The target is an acylphosphatase from a Clostridiaceae bacterium.

Target sequence: MVRDFFIIKGYVQGVGFRYFVSYTAKLYDLTGWIKNCDDGSVQMEAQGKKDSLEEFINKIKIGNGFCEIEDIFINEIKPVKNERNFKIIY

Starting nanobody, numbered sequentially along the chain: QVQLQESGGGLVQAGGSLRLSCAASGSIKDILVAGWYRQAPGKQRELVAHSEPDDITNYADSVKGRFTISRDNAKNTVYLQMNSLKPEDTAVYYCNALVLLPGDRFGRYWGQGTQVTVSS

Predicted complex (target, then binder):
């Protein structure tokens, strides 16, 4: 199990990015959360099998056709226990 | 199978108003992003407005304060209220949507376009 923390910058709010990411994360059996931040960025944590997380990262970099990602910062963090879902938080 | 159908375009005098509608039909679980683009003759298609389910909206600078996007999720319909129209707003207006399909797949769809002509 691997867990990553993400900061995603660009035209990523108001364009369905959180919803696209949330459904994509469920497709890859990832758990975690995603939120819009006051500075216009999106932050998230995602946890799952290493290969699944790598595929997920590739999919979100392609985007949903509405967003424009300028930068993605990714840091590995400690996995959490007993997380069962991927949630949009506020 | 999923279709977007625009309506409400037409000819209007400068300073007037129009309301565009975009109805989504077919097997759809949810509309995640809906928006309006426009294309004038000889120009590239440009964003006018986007809307998410949480009423988060984005507008092109050229239309801020004059245009309002809204949604009726019960009817799977998106609206563009266009006020204080200018000849520069003359274009074909296209509806675009990112939708959640049965089986938790995403689809992106365009309408056929509706002509808006603003006379001086």
């Amino acid at each position: 199990m691997v867990r990553d923390f993400f900061i995603i910058k660009g035209y990523v709010q108001g364009v369905g990015f959180r919803y696209f990411v949330s459904y994509t994360a469920k497709l890859y059996d990832l758990t975690g959360w995603i939120k819009n931040c006051d500075d216009g960025s999106v932050q998230m944590e995602a946890q799952g099998k290493k290969d699944s997380l790598e595929e997920f990262i590739n999919k979100i970099k392609i985007g949903n056709g509405f967003c424009e990602i300028e930068d993605i910062f990714i840091n590995e963090i400690k996995p959490v226990k007993n997380e069962r879902n991927f949630k949009i938080i506020y | 199978q999923v279709q977007l159908q625009e309506s409400g375009g037409g000819l209007v005098q400068a300073g007037g108003s129009l309301r565009l509608s975009c109805a989504a039909s077919g097997s759809i679980k949810d509309i995640l992003v809906a928006g309006w683009y426009r294309q004038a003759p000889g120009k590239q298609r440009e964003l006018v407005a986007h809307s998410e389910p949480d009423d988060i909206t984005n507008y092109a600078d050229s239309v801020k304060g004059r245009f309002t996007i809204s949604r009726d999720n019960a009817k799977n319909t998106v609206y563009l209220q266009m006020n204080s129209l200018k000849p520069e707003d003359t274009a074909v207006y296209y509806c675009n949507a990112l939708v959640l399909l049965p089986g938790d797949r995403f689809g992106r769809y365009w309408g056929q376009g509706t002509q808006v002509t603003v006379s001086s």

Every effect described here is a computed estimate from a predicted structure, and nothing is measured.

We begin with L32I in the binder's CDR1, which is favored by the calculation. The starting nanobody has no reliable placement on the target, whereas the mutant settles with I32 against the target's helical residue Y19. Isoleucine is as hydrophobic as leucine but branches closer to the backbone, which may present a firmer surface to the ring. This mutant becomes the parent sequence.

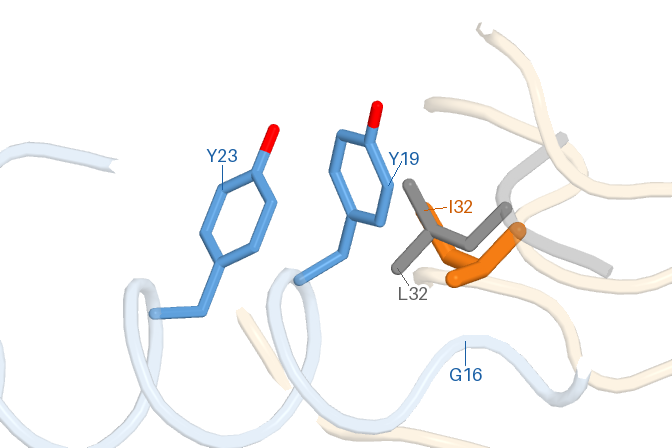
L32I near target residues G16, Y19 and Y23, with the old side chain gray, the new one orange and the target blue. Only one of the repeated predictions is pictured each time, with dashes for its possible hydrogen bonds; only those that persist from model to model count as bonds in the text.

Combining D54M in CDR2 with N96I in CDR3 is disfavored. In the parent, D54 hydrogen-bonds to the target's Y19 and Y90, and N96 rests on target F66. Methionine is a poor partner for tyrosine hydroxyls, which could explain why the binder loses its defined position, though N96I may contribute. The parent stays.

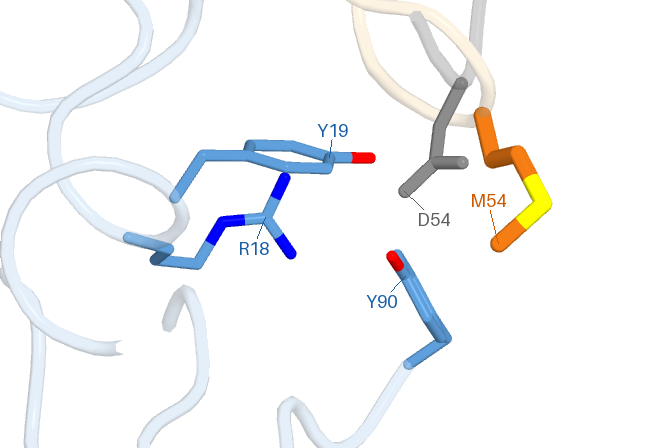
D54M beside target residues R18, Y19 and Y90.

The calculation also disfavors A97Y, in CDR3, and it is not kept. The alanine only grazes the target's F66, and with tyrosine the complex becomes uncertain. So small a contact does little to explain the result.

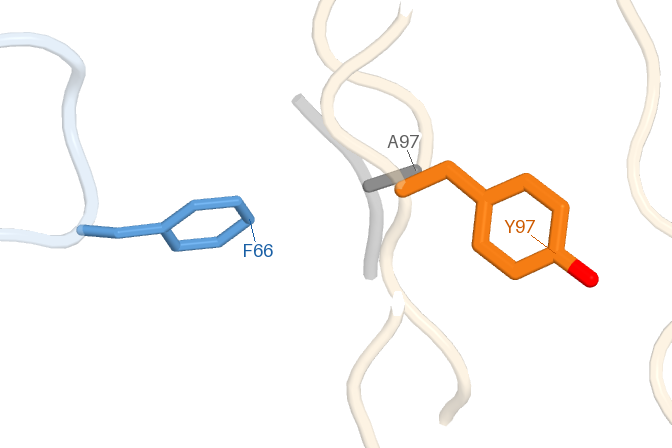
A97Y and target residue F66.

Pairing A97Y with I56L in CDR2 is about neutral, so the parent is unchanged. Leucine brushes the target's G14, R18 and N36 as isoleucine does, and Y97 only skims target F66. Binder N58 loses a hydrogen bond to the target's G14 backbone at no evident net cost. The effect of Y97 apparently depends on the rest of the sequence.

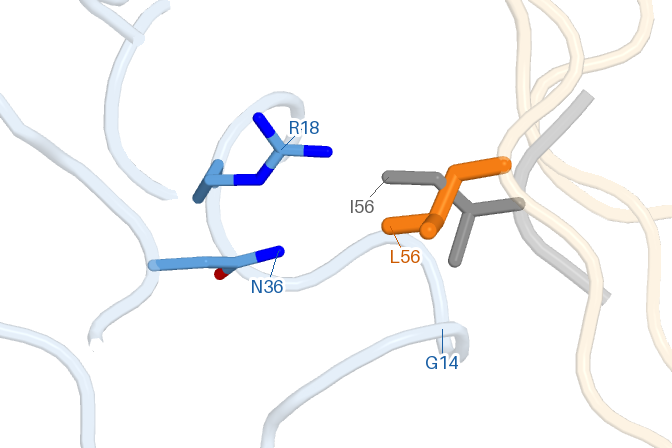
I56L near target residues G14, R18 and N36.

E52R, in CDR2, is strongly disfavored and is dropped. The parent's glutamate lies along the target's G14–G16 loop and Y19, hydrogen-bonds to the backbone of V15 and G16, and forms a salt bridge with R18. Backbone NH groups beside an arginine make a natural site for an anion. Reversing the charge probably costs those hydrogen bonds and adds repulsion, and the mutant has no dependable placement.

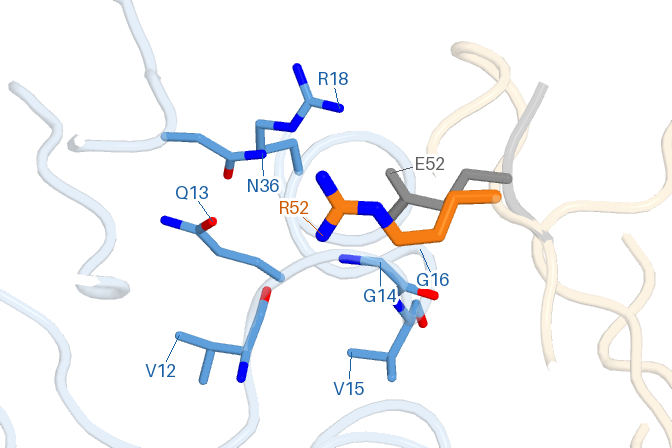
E52R laid onto the parent's pose, near target residues G14, V15, G16 and R18.

With G103D in CDR3, the calculation shows no real preference, and the parent is retained. Neither residue makes a lasting contact with the target, so the new charge presumably faces solvent. The bond from binder N58 to target G14 again disappears with little consequence.

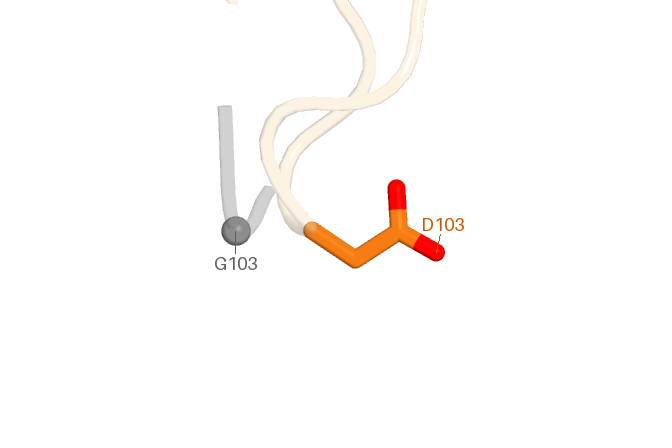
G103D, with no target residue close enough to draw.

The next mutant carries I32V, D54S, F106L and R108I, and it is disfavored. Binder I32 and D54 both engage target Y19 in the parent. In CDR3, F106 lies against the target's F20 and Y23, while R108 leans on G65 and F66 and hydrogen-bonds to the G65 backbone. Every replacement is smaller, and the docking becomes uncertain, but no single mutation can be blamed. None is kept.

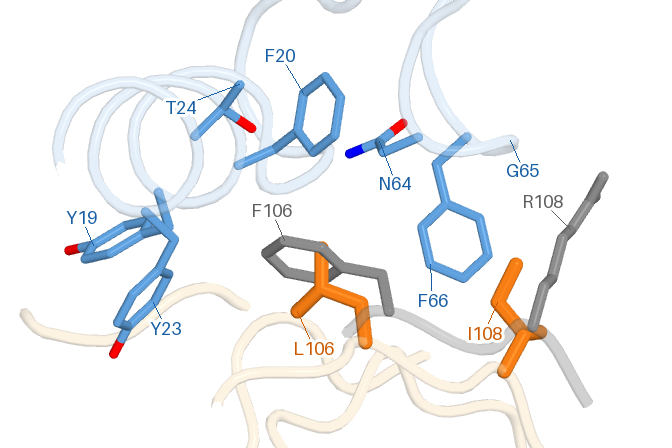
F106L and R108I near target residues F20, Y23, G65 and F66.

H50Y with I56Q, both in CDR2, is likewise disfavored and set aside. The parent's H50 hydrogen-bonds to target Y11 and packs against F66, while I56 is peripheral. A longer tyrosine may not fit the histidine's space, which would account for the loss of a clear pose, although the glutamine is not ruled out.

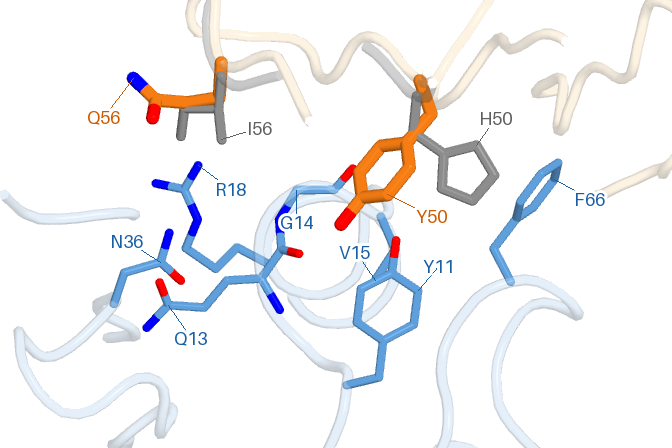
H50Y and I56Q laid onto the parent's pose, near target residues Y11, G14, R18 and F66.

For P53E in CDR2 plus R108Y, the outcome is disfavored, and the parent stands. The proline sits on target Y19, and the arginine contacts target G65 and F66; the mutant cannot be placed with confidence. Another acid beside the binder's E52, D54 and D55 may be unwelcome, or tyrosine may be a poor substitute at 108.

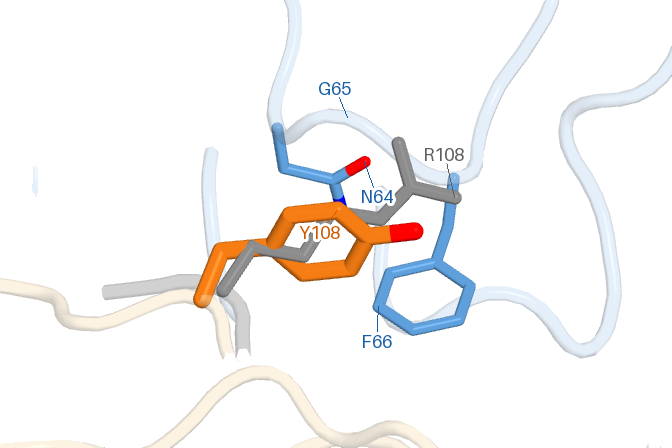
R108Y laid onto the parent's pose, beside target residues N64, G65 and F66.

P53K together with A97Y is favored. Lysine keeps the proline's contact with target Y19, and its long aliphatic stem suits an aromatic ring while its charge may offset the neighboring binder acids. Y97 has no steady target contact, and the bond from binder N58 to target G14 is lost. Since A97Y alone is disfavored, lysine is the likelier source of the gain, but it is not tested alone. Both mutations enter the parent sequence.

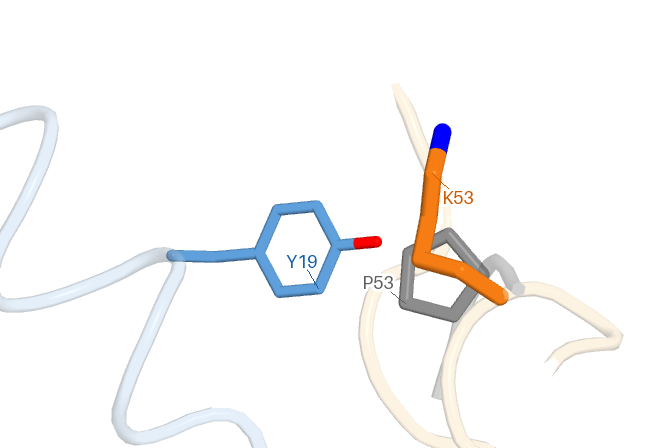
P53K against target residue Y19.

The calculation strongly disfavors the set I32Y, E52F, L98S and F106G, which is discarded. In the parent, I32 contacts target Y19, E52 occupies the anion site, and CDR3 residues L98 and F106 cover target F66 and the F20/Y23 pair, respectively. The mutant removes the carboxylate and much of the hydrophobic surface of CDR3, and no convincing pose remains. E52F is a plausible culprit, though not an isolated one.

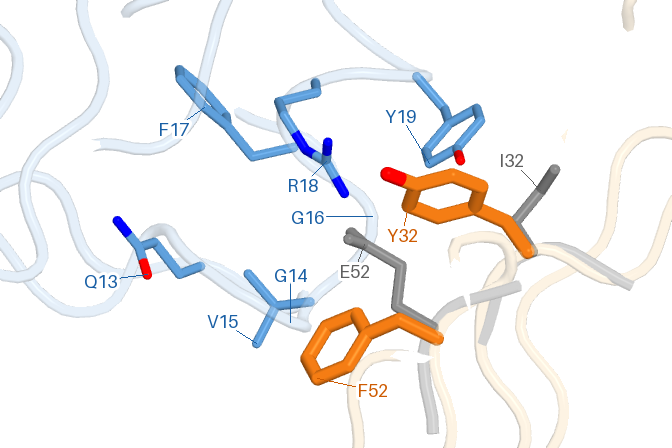
E52F and I32Y laid onto the parent's pose, near target residues G14, G16, R18 and Y19.

Reverting K53P while adding L100K in CDR3 is also strongly disfavored, so K53 and L100 stay. They lie against the target's Y19 and Y23, respectively, and without them the placement is unreliable. An earlier parent docks with proline at 53, which suggests that a charge in place of the hydrophobic L100 contributes to the damage.

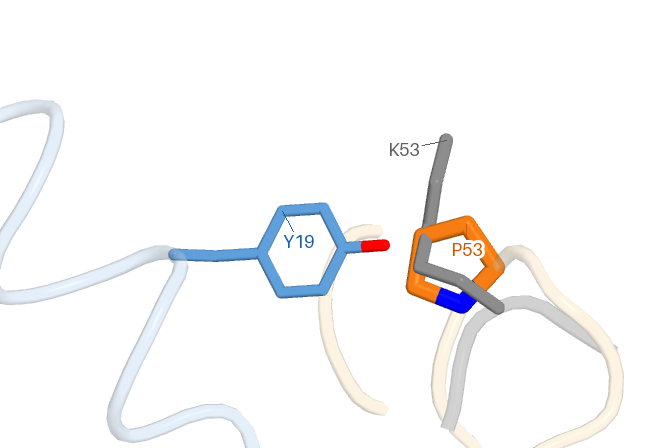
K53P next to target residue Y19.

A mutant with E52D, D55V, N96G and D104S is disfavored, although it still docks. Aspartate keeps the salt bridge to target R18 but loses the backbone bonds to V15 and G16, probably because it is one carbon shorter. V55 gives up another salt bridge to R18, G96 hardly reaches target F66, and S104 no longer touches target Y23. New contacts from binder I32 to target G16 and from binder N58 to the target's Q13 backbone apparently do not compensate. We keep the parent.

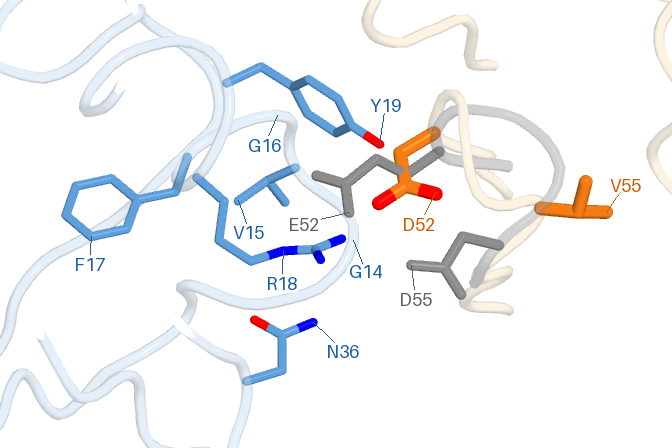
E52D and D55V near target residues G14, V15, G16 and R18.

Taken together, H50L, E52H, K53F and N96Y are strongly disfavored and go no further. Leucine cannot make the hydrogen bond from H50 to target Y11, and histidine lacks the negative charge of E52. Bulky rings also replace the side chains resting on target Y19 and F66. The pose is no longer defined, and the individual costs cannot be separated.

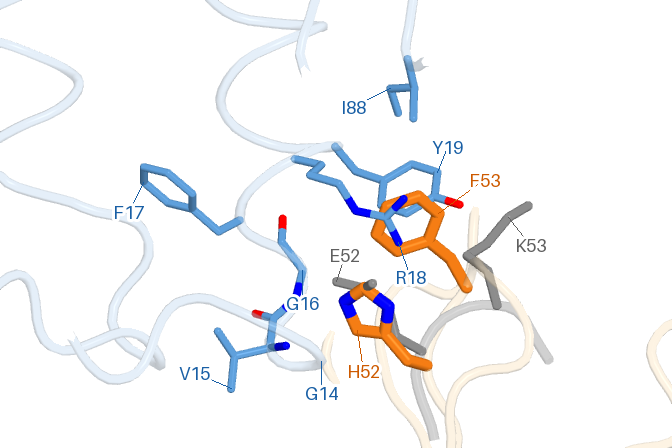
E52H and K53F laid onto the parent's pose, near target residues G16, R18 and Y19.

E52Q with L98A is strongly disfavored too, leaving the parent in place. Glutamine has nearly the shape of glutamate but cannot form a salt bridge with target R18, and alanine trims the side chain lying on target F66. The loss of a clear pose fits a need for negative charge at 52, although L98A clouds the comparison.

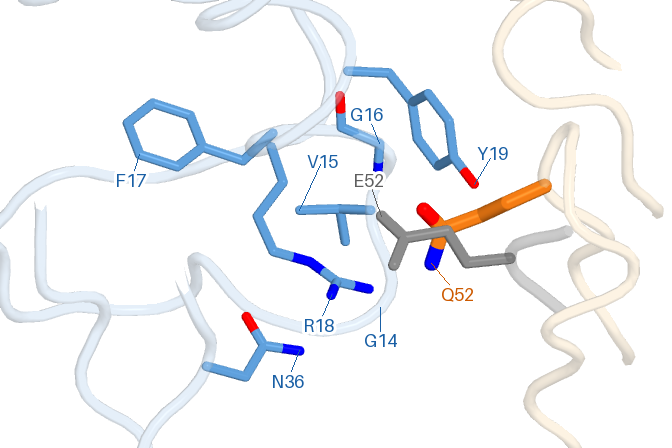
E52Q near target residues V15, G16 and R18.

The CDR3 combination L98G, L101T, P102E and R108V is strongly favored and becomes the parent sequence. G98 keeps only a glancing contact with target F66, V108 packs on that ring as arginine does, and positions 101 and 102 have no steady target contact before or after. Elsewhere, binder I32 and V33 gain contacts with target G16, and framework residue L47 reaches target Y11, while binder F106 leaves target Y23. Less bulk around F66 may let the nanobody seat more closely, but the credit belongs to the group. The result also suggests that shrinking L98 is not the main problem in the earlier mutants that change it alongside E52.

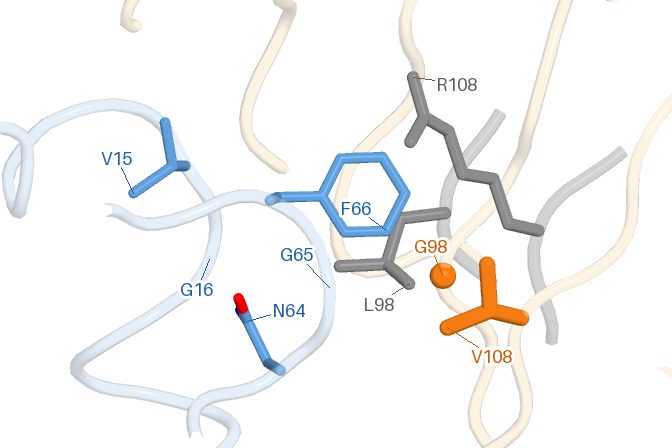
R108V and L98G near target residues G16, G65 and F66.

A34G in CDR1 with N96Y is strongly disfavored, and neither is adopted. The parent's A34 lightly touches target F66 and N96 packs against it, whereas the mutant has no reliable pose. Tyrosine may crowd the ring, or glycine may loosen the binder's fold.

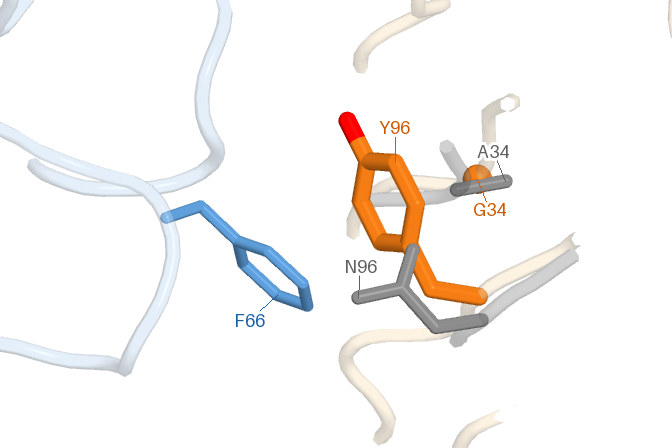
N96Y and A34G around target residue F66.

The conservative CDR1 mutation I28V is disfavored, so isoleucine stays. Neither residue contacts the target steadily, yet binder I32 loses its packing on target G16, and binder D54 its packing on target Y19. I28 may therefore support the loops from behind.

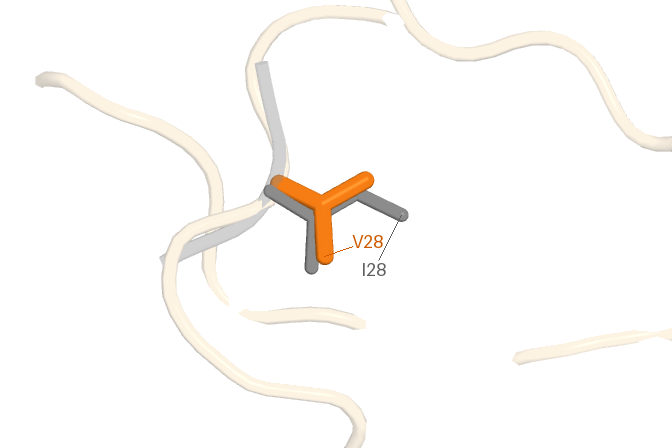
I28V, with no target residue within drawing range.

The best design overall carries L32I, P53K, A97Y, L98G, L101T, P102E and R108V. The calculation strongly favors it over the start, with moderate confidence in its interface.

Final sequence: QVQLQESGGGLVQAGGSLRLSCAASGSIKDIIVAGWYRQAPGKQRELVAHSEKDDITNYADSVKGRFTISRDNAKNTVYLQMNSLKPEDTAVYYCNYGVLTEGDRFGVYWGQGTQVTVSS

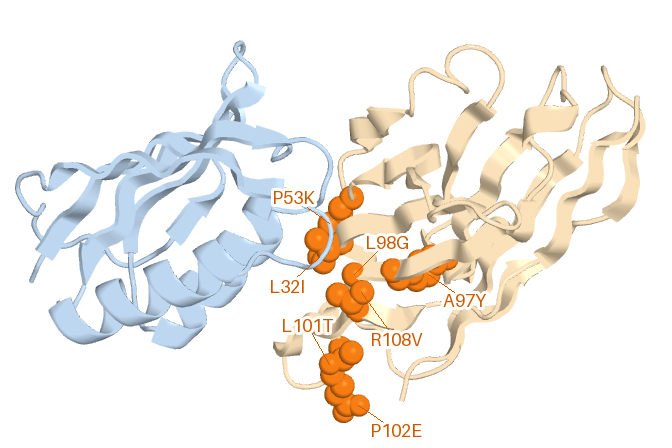
The final complex, with the target pale blue, the binder pale orange and side chains that differ from the start as orange spheres.

For this target, the predictions favor above all a glutamate at binder position 52, long enough to reach the target's V15 and G16 backbone while pairing with R18. Around it, the favored design offers hydrogen-bonding side chains to the target's tyrosines: H50 and N58 to Y11, and D54 to Y19 and Y90. The aromatic face of the target's helix suits nonpolar packing, with binder I32 and the stem of K53 on Y19, I32 and L100 on Y23, and F106 on F20. Target F66 is surrounded by modestly sized binder residues, V33, H50, N96 and V108, with glycine at 98.

The predictions argue against shortening, neutralizing or reversing the acid at 52. More tentatively, since the evidence comes from combined mutations, they discourage a charge at 100, replacing D54, and tyrosine at 50, 96 or 108 near the target's F66. Binder position 103 tolerates an acid, but I28 appears worth preserving even though it makes no steady contact with the target.